Biochemist: The target is a phosphohistidine phosphatase from Rhodobacterales.

Target sequence: MTCTLILMRHAKSDWNHEDLSDHDRPLNPRGRDGSTAMGNWLRARGHVPDAALVSSAARTTETFQRLGFDVPVQFTTDLYLKSSDVMIGVLRKATAPTVLLVGHNPGIGDMAWRLCATQPAHPRYADYPTCATLVVRFNVDSWTKVGGHSGQPLDFAVPGDVM

Starting minibinder: KLPTAEELIEKFRKLYAKGKRAAMKAIQEYFKEMDKKQKKMSPEEIREWYRSMRKVLEWVEEHLAD

Structure prediction before any mutation:
């Protein structure tokens, strides 16, 4: 048995809402299109989550919704602007074999780096742009056993790759 | 040269004295600026920035959690 993580940074957001808190700032039109495209890419590549862990922010919530997966989802502030240590802690409580996690930089890019045994060669992996998505597999039978630098990257893409 | 985590926390702590919203706005503007700068940074520089941000994000969690 293995555990597979689909690790996604939220799609491009709209900065033209000074009347909204950061938590409530929405996606822009390009981000909405990118979310749909990345959902299609995940399905085409066979990366279908069994459950999702999503930051409570508007932009991460809408990113998840537009991916188009009908799976159990937890929306939590424990993924909103948290360090990779906190986010890995949230992941370790999961029970589904394949988990989608949607969050924010810099925590999500750091989390990707910390979990992979080898790093994808993709030119945009290091800076982890909006809607960048890593698929990584761990040879463990429980998320509680996921260790640093232990995951095998299976796939990585950004919206520019699939649009 | 990028500021250290300690320098960033001190900057944000001073703004926090004026209110959580001021500190949160400054943090978001910093992350927005760094997202642009990362395109010109080496992978090694980005990893060092990620490592330094662990402390900054711990400070954010401790003081600015919603």

Structural biologist: The structures, and every verdict on whether binding rises, falls or holds, are computed rather than measured.

Biochemist: What does K55E/H63N do to binding? The binder's Lys55 and His63, in helix 3, have no steady target contact.

Structural biologist: It greatly enhances predicted binding, and this mutant becomes the parent for further edits. Neither new residue engages the target steadily, so contacts don't explain the gain.

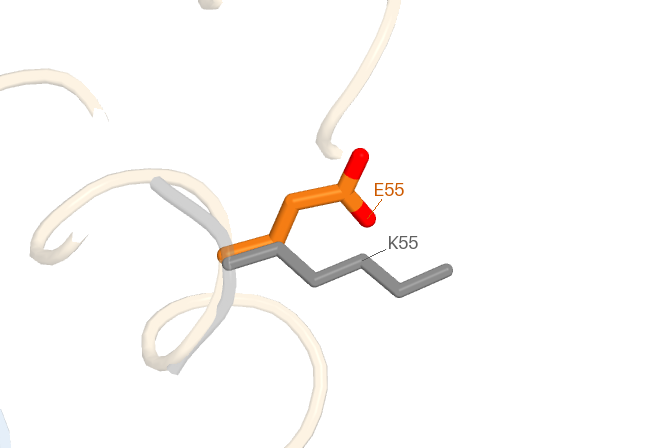
K55E, with no target residue near enough to draw; close-ups show old side chains gray, new ones orange and target residues blue. Only one of the repeated predictions is pictured each time, with dashes for its possible hydrogen bonds; only those that persist from model to model count as bonds in the text.

Biochemist: Is it predicted to bind better with D35E/I46K? Asp35 in helix 2 forms a salt bridge with target Arg9, and Ile46 in helix 3 rests against target Ala126 and Asp127.

Structural biologist: No, it is predicted to bind far worse, so the parent stays. No reliable binding arrangement emerges, leaving the cause unclear.

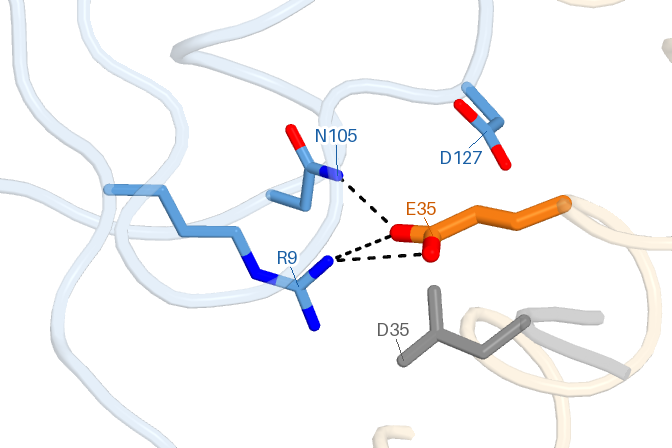
D35E, with target Arg9, Asn105 and Asp127.

Biochemist: Does R13E/I46N/E62K raise, lower or preserve modelled binding? Ile46 touches target Ala126 and Asp127; Arg13 in helix 1 and Glu62 in helix 3 lack steady target partners.

Structural biologist: It raises predicted binding, and this mutant becomes the parent. Asn46 keeps only target Ala126, while binder Lys39 now meets target Arg124 despite their like charges. No single edit can take the credit.

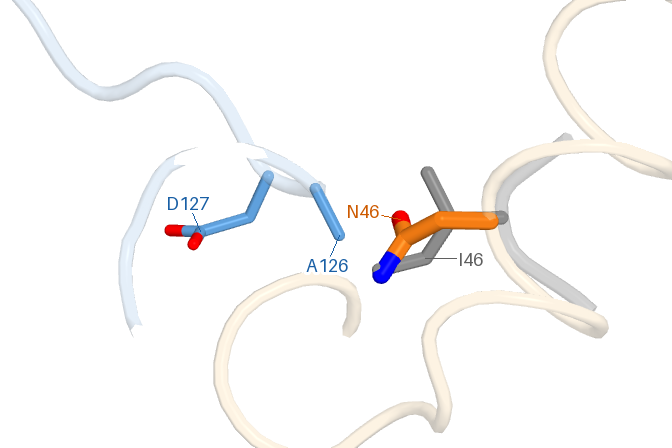
I46N, with target Ala126 and Asp127.

Biochemist: Is binding expected to drop with Q38K/P43Y/R54E? Gln38 in helix 2 touches target Asp127. In helix 3, Pro43 touches target Ala126, and Arg54 salt-bridges target Asp110 beside Arg114.

Structural biologist: Yes, it is predicted to drop. Lys38 and Tyr43 gain hydrogen bonds to the target's Asp127 backbone and Trp113, respectively, but Glu54 faces target Asp110. That repulsion may outweigh the gains, even with binder Arg47 taking over the salt bridge.

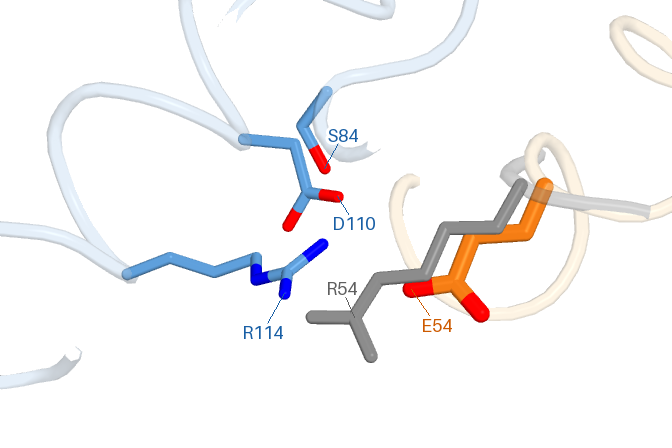
R54E, with target Ser84, Asp110 and Arg114.

Biochemist: Could Q28S/F31N/R54Y boost computed binding? In helix 2, Gln28 touches target Trp15 and hydrogen-bonds to Asp22, and Phe31 covers target Pro106. Arg54 pairs with target Asp110.

Structural biologist: No, predicted binding falls sharply. Ser28 hydrogen-bonds to target Asp22 and Arg25, Asn31 to the target's Asn105 backbone, and Tyr54 to target Asp85. These probably cannot replace aromatic packing and a salt bridge.

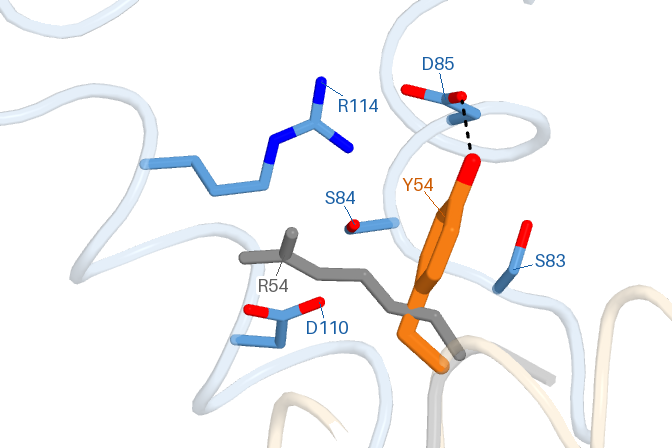
R54Y, with target Ser83, Asp85 and Asp110.

Biochemist: Is modelled binding worse or better with Y50V/R54Q? Tyr50 in helix 3 lies on target Pro106, Gly109 and Asp110, hydrogen-bonding to the backbone of Ala126 and Asp127. Arg54 pairs with target Asp110.

Structural biologist: Much worse, by prediction. Val50 reaches only target Asp110, and Gln54 turns to target Asp85. Binder Arg51 supplies a replacement salt bridge, but valine probably leaves the ring's space underfilled.

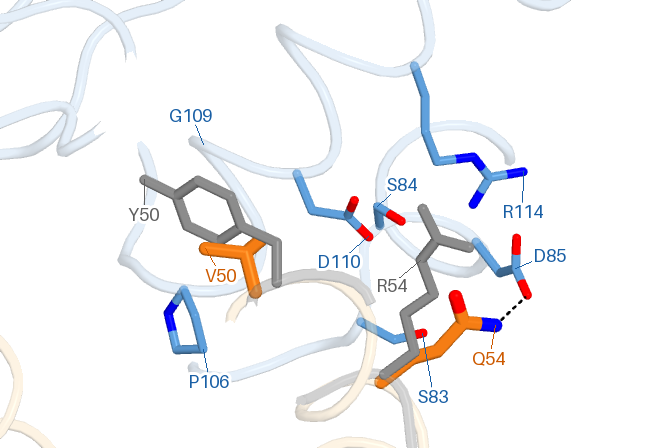
Y50V/R54Q, with target Asp85, Pro106, Gly109 and Asp110.

Biochemist: What does Q28R/F31M/R54Y do? Gln28 meets target Trp15 and Asp22, Phe31 target Pro106, and Arg54 target Asp110.

Structural biologist: It severely impairs modelled binding. Arg28 lies against target Asp22 and Leu81, Met31 keeps target Pro106, and Tyr54 again bonds to target Asp85. Losing both the phenyl ring and the Asp110 salt bridge may again be responsible.

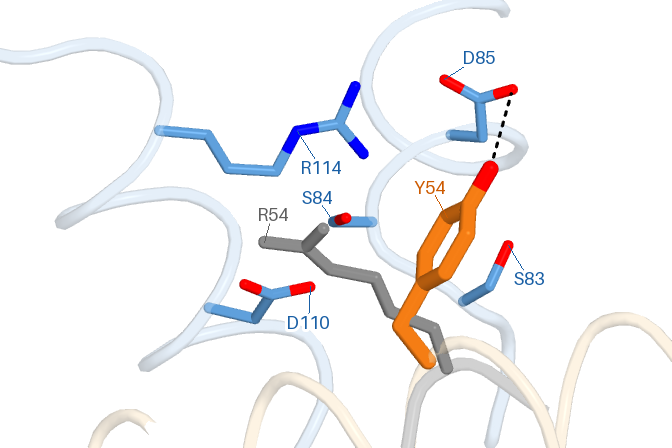
R54Y, with target Ser83, Asp85, Asp110 and Arg114.

Biochemist: Is the design expected to bind better with F31L/K32M/L57E? Phe31 touches target Pro106, neighboring Lys32 target Trp15, and Leu57 in helix 3 target Lys82, Ser83 and Pro106.

Structural biologist: No, the prediction is far worse. Leu31 and Met32 keep their partners, but Glu57 loses target Lys82, and binder Met24 and Gln28 lose contacts too. A carboxylate against nonpolar proline is plausibly costly.

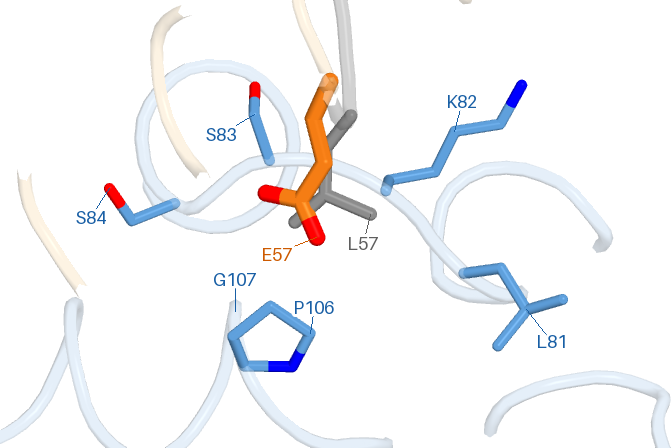
L57E, with target Lys82, Ser83 and Pro106.

Biochemist: Does Q28Y/N46I raise, lower or preserve computed binding? Gln28 contacts target Trp15 and Asp22; Asn46 contacts target Ala126.

Structural biologist: It lowers predicted binding. Ile46 adds target Asp127, while Tyr28 lies on target Asp22 and Leu81 without a hydrogen bond. Binder Met24 loses that leucine, perhaps crowded out by the ring.

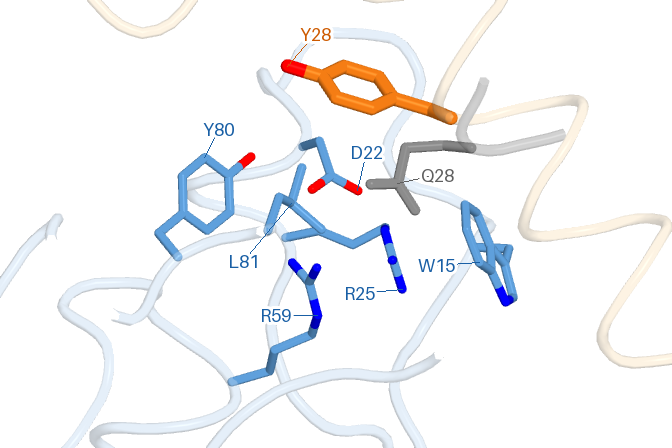
Q28Y, with target Trp15, Asp22 and Leu81.

Biochemist: Is binding expected to drop with F31L/M53D/A65I? Phe31 and helix 3's Met53 share target Pro106, while Ala65, in a loop, grazes target Lys82.

Structural biologist: Yes, a steep drop is predicted. Leu31 and Asp53 still touch the proline and Ile65 reaches target Tyr80 and Leu81, but binder Trp49 loses the proline. Added charge and a smaller side chain probably disrupt this hydrophobic cluster.

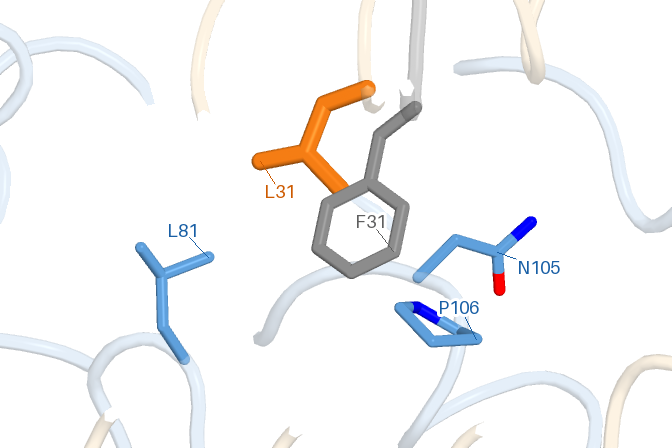
F31L, with target Leu81, Asn105 and Pro106.

Biochemist: Could Q28L/Y50F boost predicted binding? Gln28 hydrogen-bonds to target Asp22, and Tyr50 to the target backbone at Ala126 and Asp127.

Structural biologist: No, binding is expected to stay about level, and the parent is kept. Those bonds disappear, but Leu28 still touches target Asp22, and Phe50 covers target Asn105, Pro106, Gly109, Asp110 and Asp127. The ring seems to matter more than its hydroxyl.

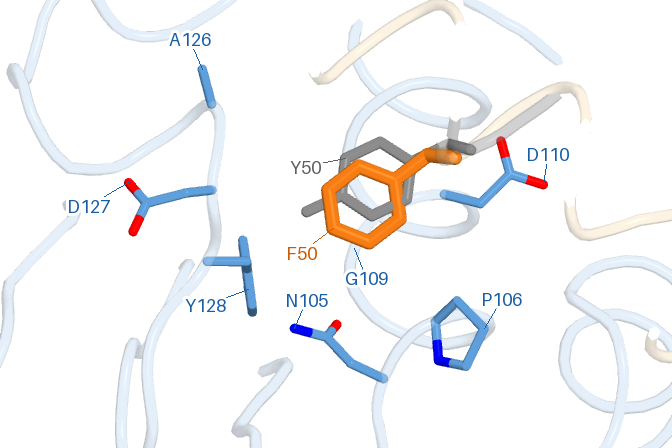
Y50F, with target Pro106, Gly109, Ala126 and Asp127.

Biochemist: Is predicted binding worse or better with R21Q/M53F/E61D? Arg21 in helix 2 brushes target Glu18, Asp19 and Leu20. Met53 touches target Pro106, and Glu61 in helix 3 target Lys82.

Structural biologist: Far worse, as modelled. Gln21 brushes target Ser21, Phe53 keeps the proline, and Asp61 gains hydrogen bonds to target Ser83. Binder Gln28, Lys39 and Arg54 lose some packing, so the edits may unsettle the wider fit.

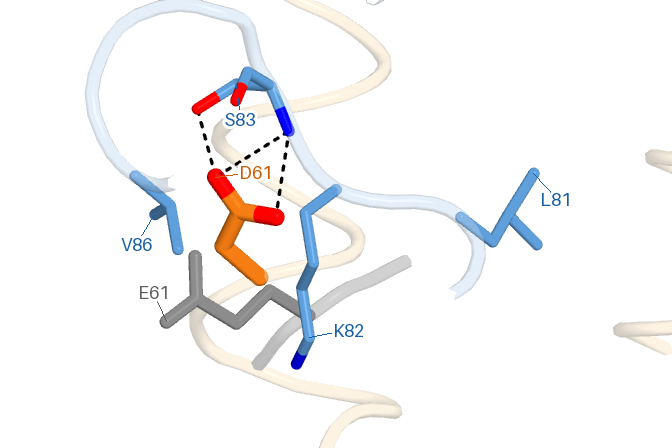
E61D, with target Lys82, Ser83 and Val86.

Biochemist: What does N46I/V60I/K62E do? All lie in helix 3: Asn46 touches target Ala126, Val60 skims target Leu81, and Lys62 has no steady target partner.

Structural biologist: It greatly impairs predicted binding. Ile46 adds target Asp127, and Ile60 and Glu62 gain nothing. The binder shifts, losing its contact with target Leu81 through Met24 and its hydrogen bond to target Asp22. The edited residues' contacts don't explain why.

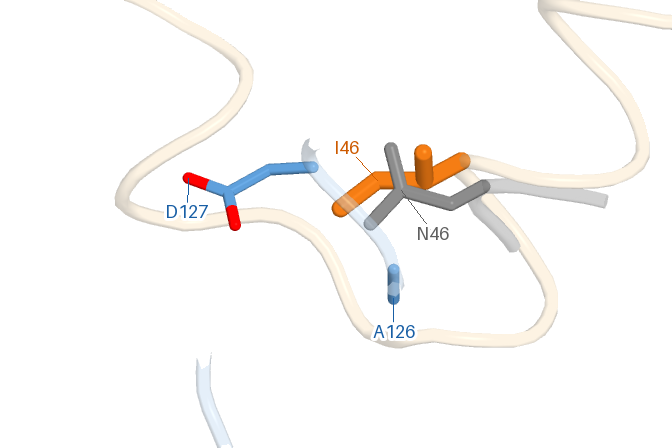
N46I, with target Ala126 and Asp127.

Biochemist: Is the design predicted to bind better with K39Y/Y50H? Lys39 in helix 2 lies against target Arg124, and Tyr50 spans the target from Pro106 to the Ala126 and Asp127 backbone.

Structural biologist: No, it is predicted to bind worse. Tyr39 keeps target Arg124, and His50 keeps the packing but loses the bond to target Asp127. Phenylalanine lacks that bond too, so histidine's smaller, more polar ring is a likelier cause, though Tyr39 may contribute.

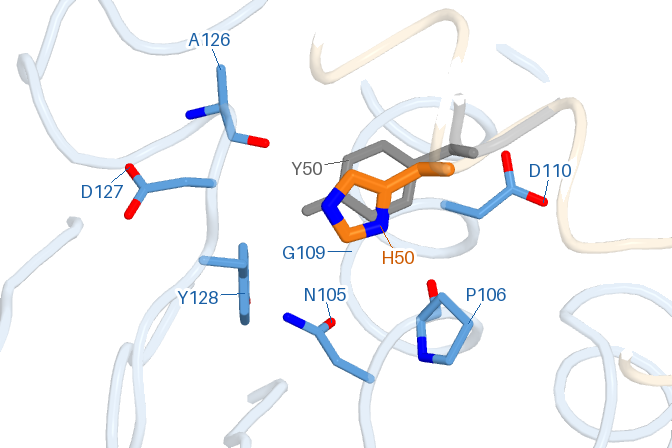
Y50H, with target Pro106, Asp110, Ala126 and Asp127.

Biochemist: Does N46I/R47A/L57F raise, lower or preserve predicted binding? Asn46 touches target Ala126, adjacent Arg47 target Trp113, and Leu57 target Lys82, Ser83 and Pro106.

Structural biologist: It lowers computed binding substantially. Ile46 adds target Asp127, Ala47 keeps target Trp113, and Phe57 adds target Leu81, while binder Lys39 leaves target Arg124. Alanine may cover the tryptophan poorly, or phenylalanine may be too bulky.

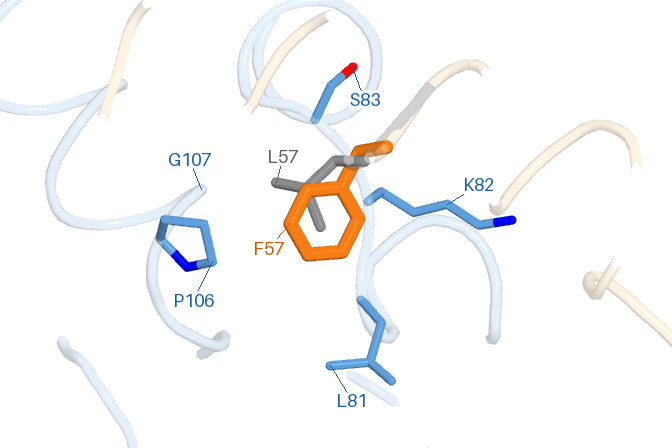
L57F, with target Leu81, Lys82, Ser83 and Pro106.

Biochemist: Is binding expected to drop with Q28D/F31L/Q38M? Gln28 bonds to target Asp22, Phe31 covers target Pro106, and Gln38 touches target Asp127.

Structural biologist: Yes, a drop is predicted. All three keep those neighbors, but Asp28 replaces a hydrogen bond with like charges side by side. That repulsion, and leucine's smaller surface, could explain it.

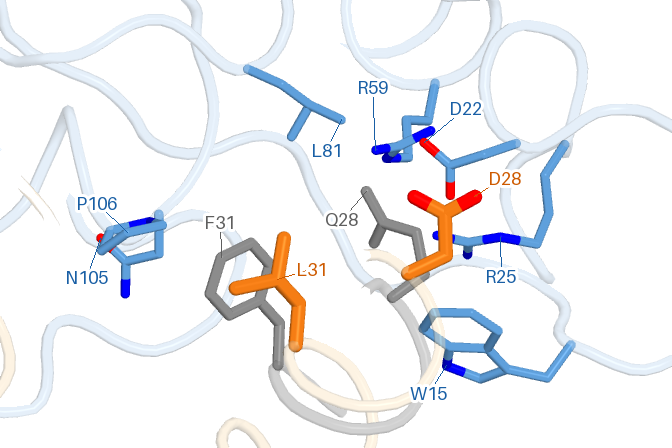
Q28D/F31L, with target Trp15, Asp22 and Pro106.

Biochemist: Could D35I/K39T/Y50F boost modelled binding? Asp35 pairs with target Arg9, Lys39 touches target Arg124, and Tyr50 covers target Pro106, Gly109 and Asp110.

Structural biologist: No, a large reduction is expected. Ile35 meets target Trp15 instead, Thr39 only grazes the target, and Phe50 packs broadly. Since Y50F is tolerated in an earlier mutant, the lost salt bridge is the leading suspect.

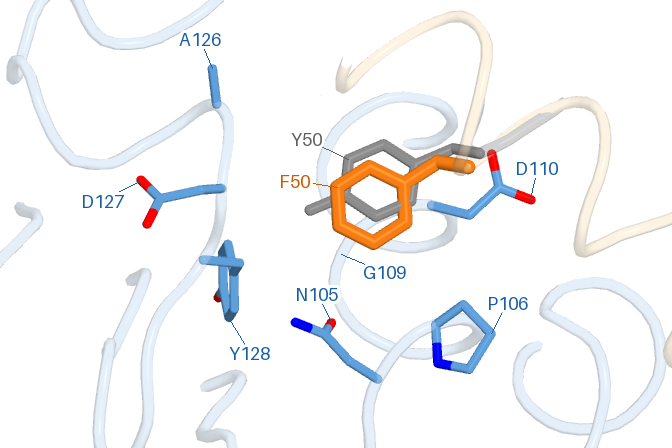
Y50F, with target Asn105, Pro106, Asp110 and Asp127.

Biochemist: Is computed binding worse or better with D35Q/R47V? Asp35 salt-bridges target Arg9, and Arg47 lies on target Trp113.

Structural biologist: Much worse, by prediction. Gln35 hydrogen-bonds to that arginine and Val47 still touches the tryptophan, but binder Met24, Gln28 and Pro43 lose contacts. A neutral amide probably substitutes poorly for the charge, and shortening Arg47 may also hurt.

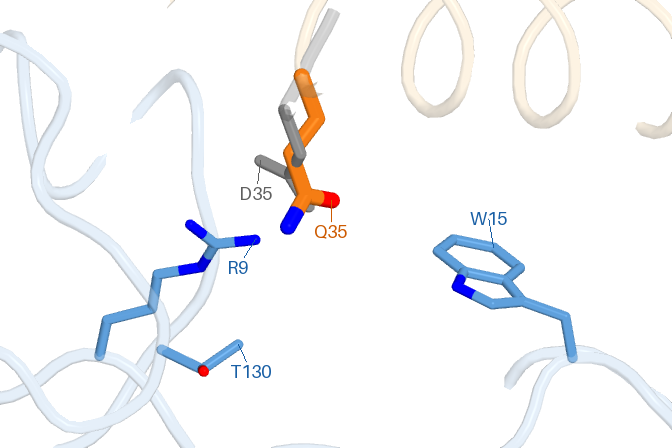
D35Q, with target Arg9, Trp15 and Thr130.

Biochemist: What does Q38R/N46I do? Gln38 touches target Asp127, and Asn46 target Ala126.

Structural biologist: It leaves predicted binding about unchanged, so the parent stays. Arg38 hydrogen-bonds to the target's Asp127 backbone but approaches positively charged target Arg9, effects that may cancel. Ile46 again adds target Asp127, and apparently need not be harmful.

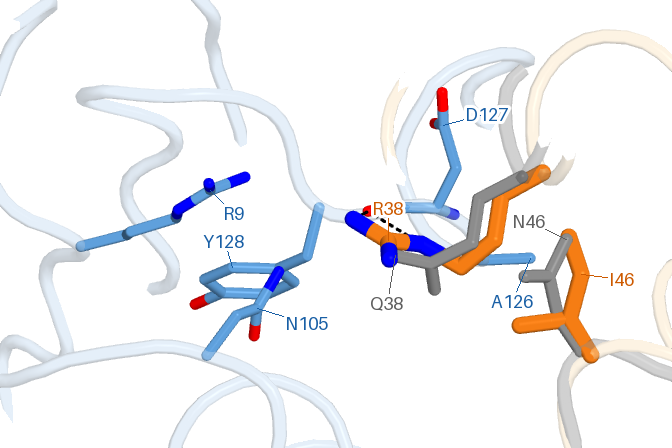
Q38R/N46I, with target Arg9, Ala126 and Asp127.

Biochemist: Which design is best overall?

Structural biologist: The parent carrying R13E/I46N/K55E/E62K/H63N. It is predicted to bind far better than the start, with a confidently modelled interface, although only Asn46 among those residues touches the target steadily.

Final sequence: KLPTAEELIEKFEKLYAKGKRAAMKAIQEYFKEMDKKQKKMSPEENREWYRSMREVLEWVEKNLAD

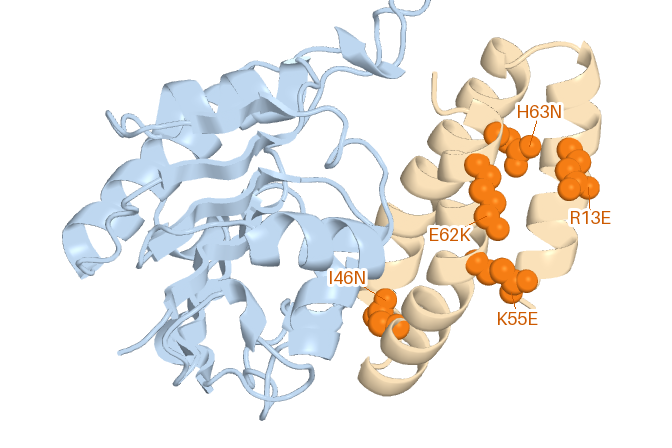
The final complex, with the target pale blue, the binder pale orange and side chains that differ from the start as orange spheres.

Biochemist: What does this target want from a binder?

Structural biologist: The edits come in groups, so each preference is an inference. The predictions favor a hydrophobic cluster around target Pro106, built from binder Phe31, Trp49, Tyr50, Met53 and Leu57, with phenylalanine a plausible alternative at 50. They also favor two salt bridges: binder Asp35 to target Arg9, and binder Arg54 to target Asp110.

Around these, they favor a long Arg47 on target Trp113, Met24 on target Leu81, and a medium-sized, uncharged residue at 28, glutamine or leucine, beside target Asp22. Binder positions 38 and 46 appear to allow some variety.

They disfavor acids facing target Asp22 or Asp110, smaller or charged replacements around the proline, bulkier rings at binder positions 28, 53 and 57, and giving up either salt bridge. Extra hydrogen bonds elsewhere do not rescue predicted binding in mutants that disturb these features.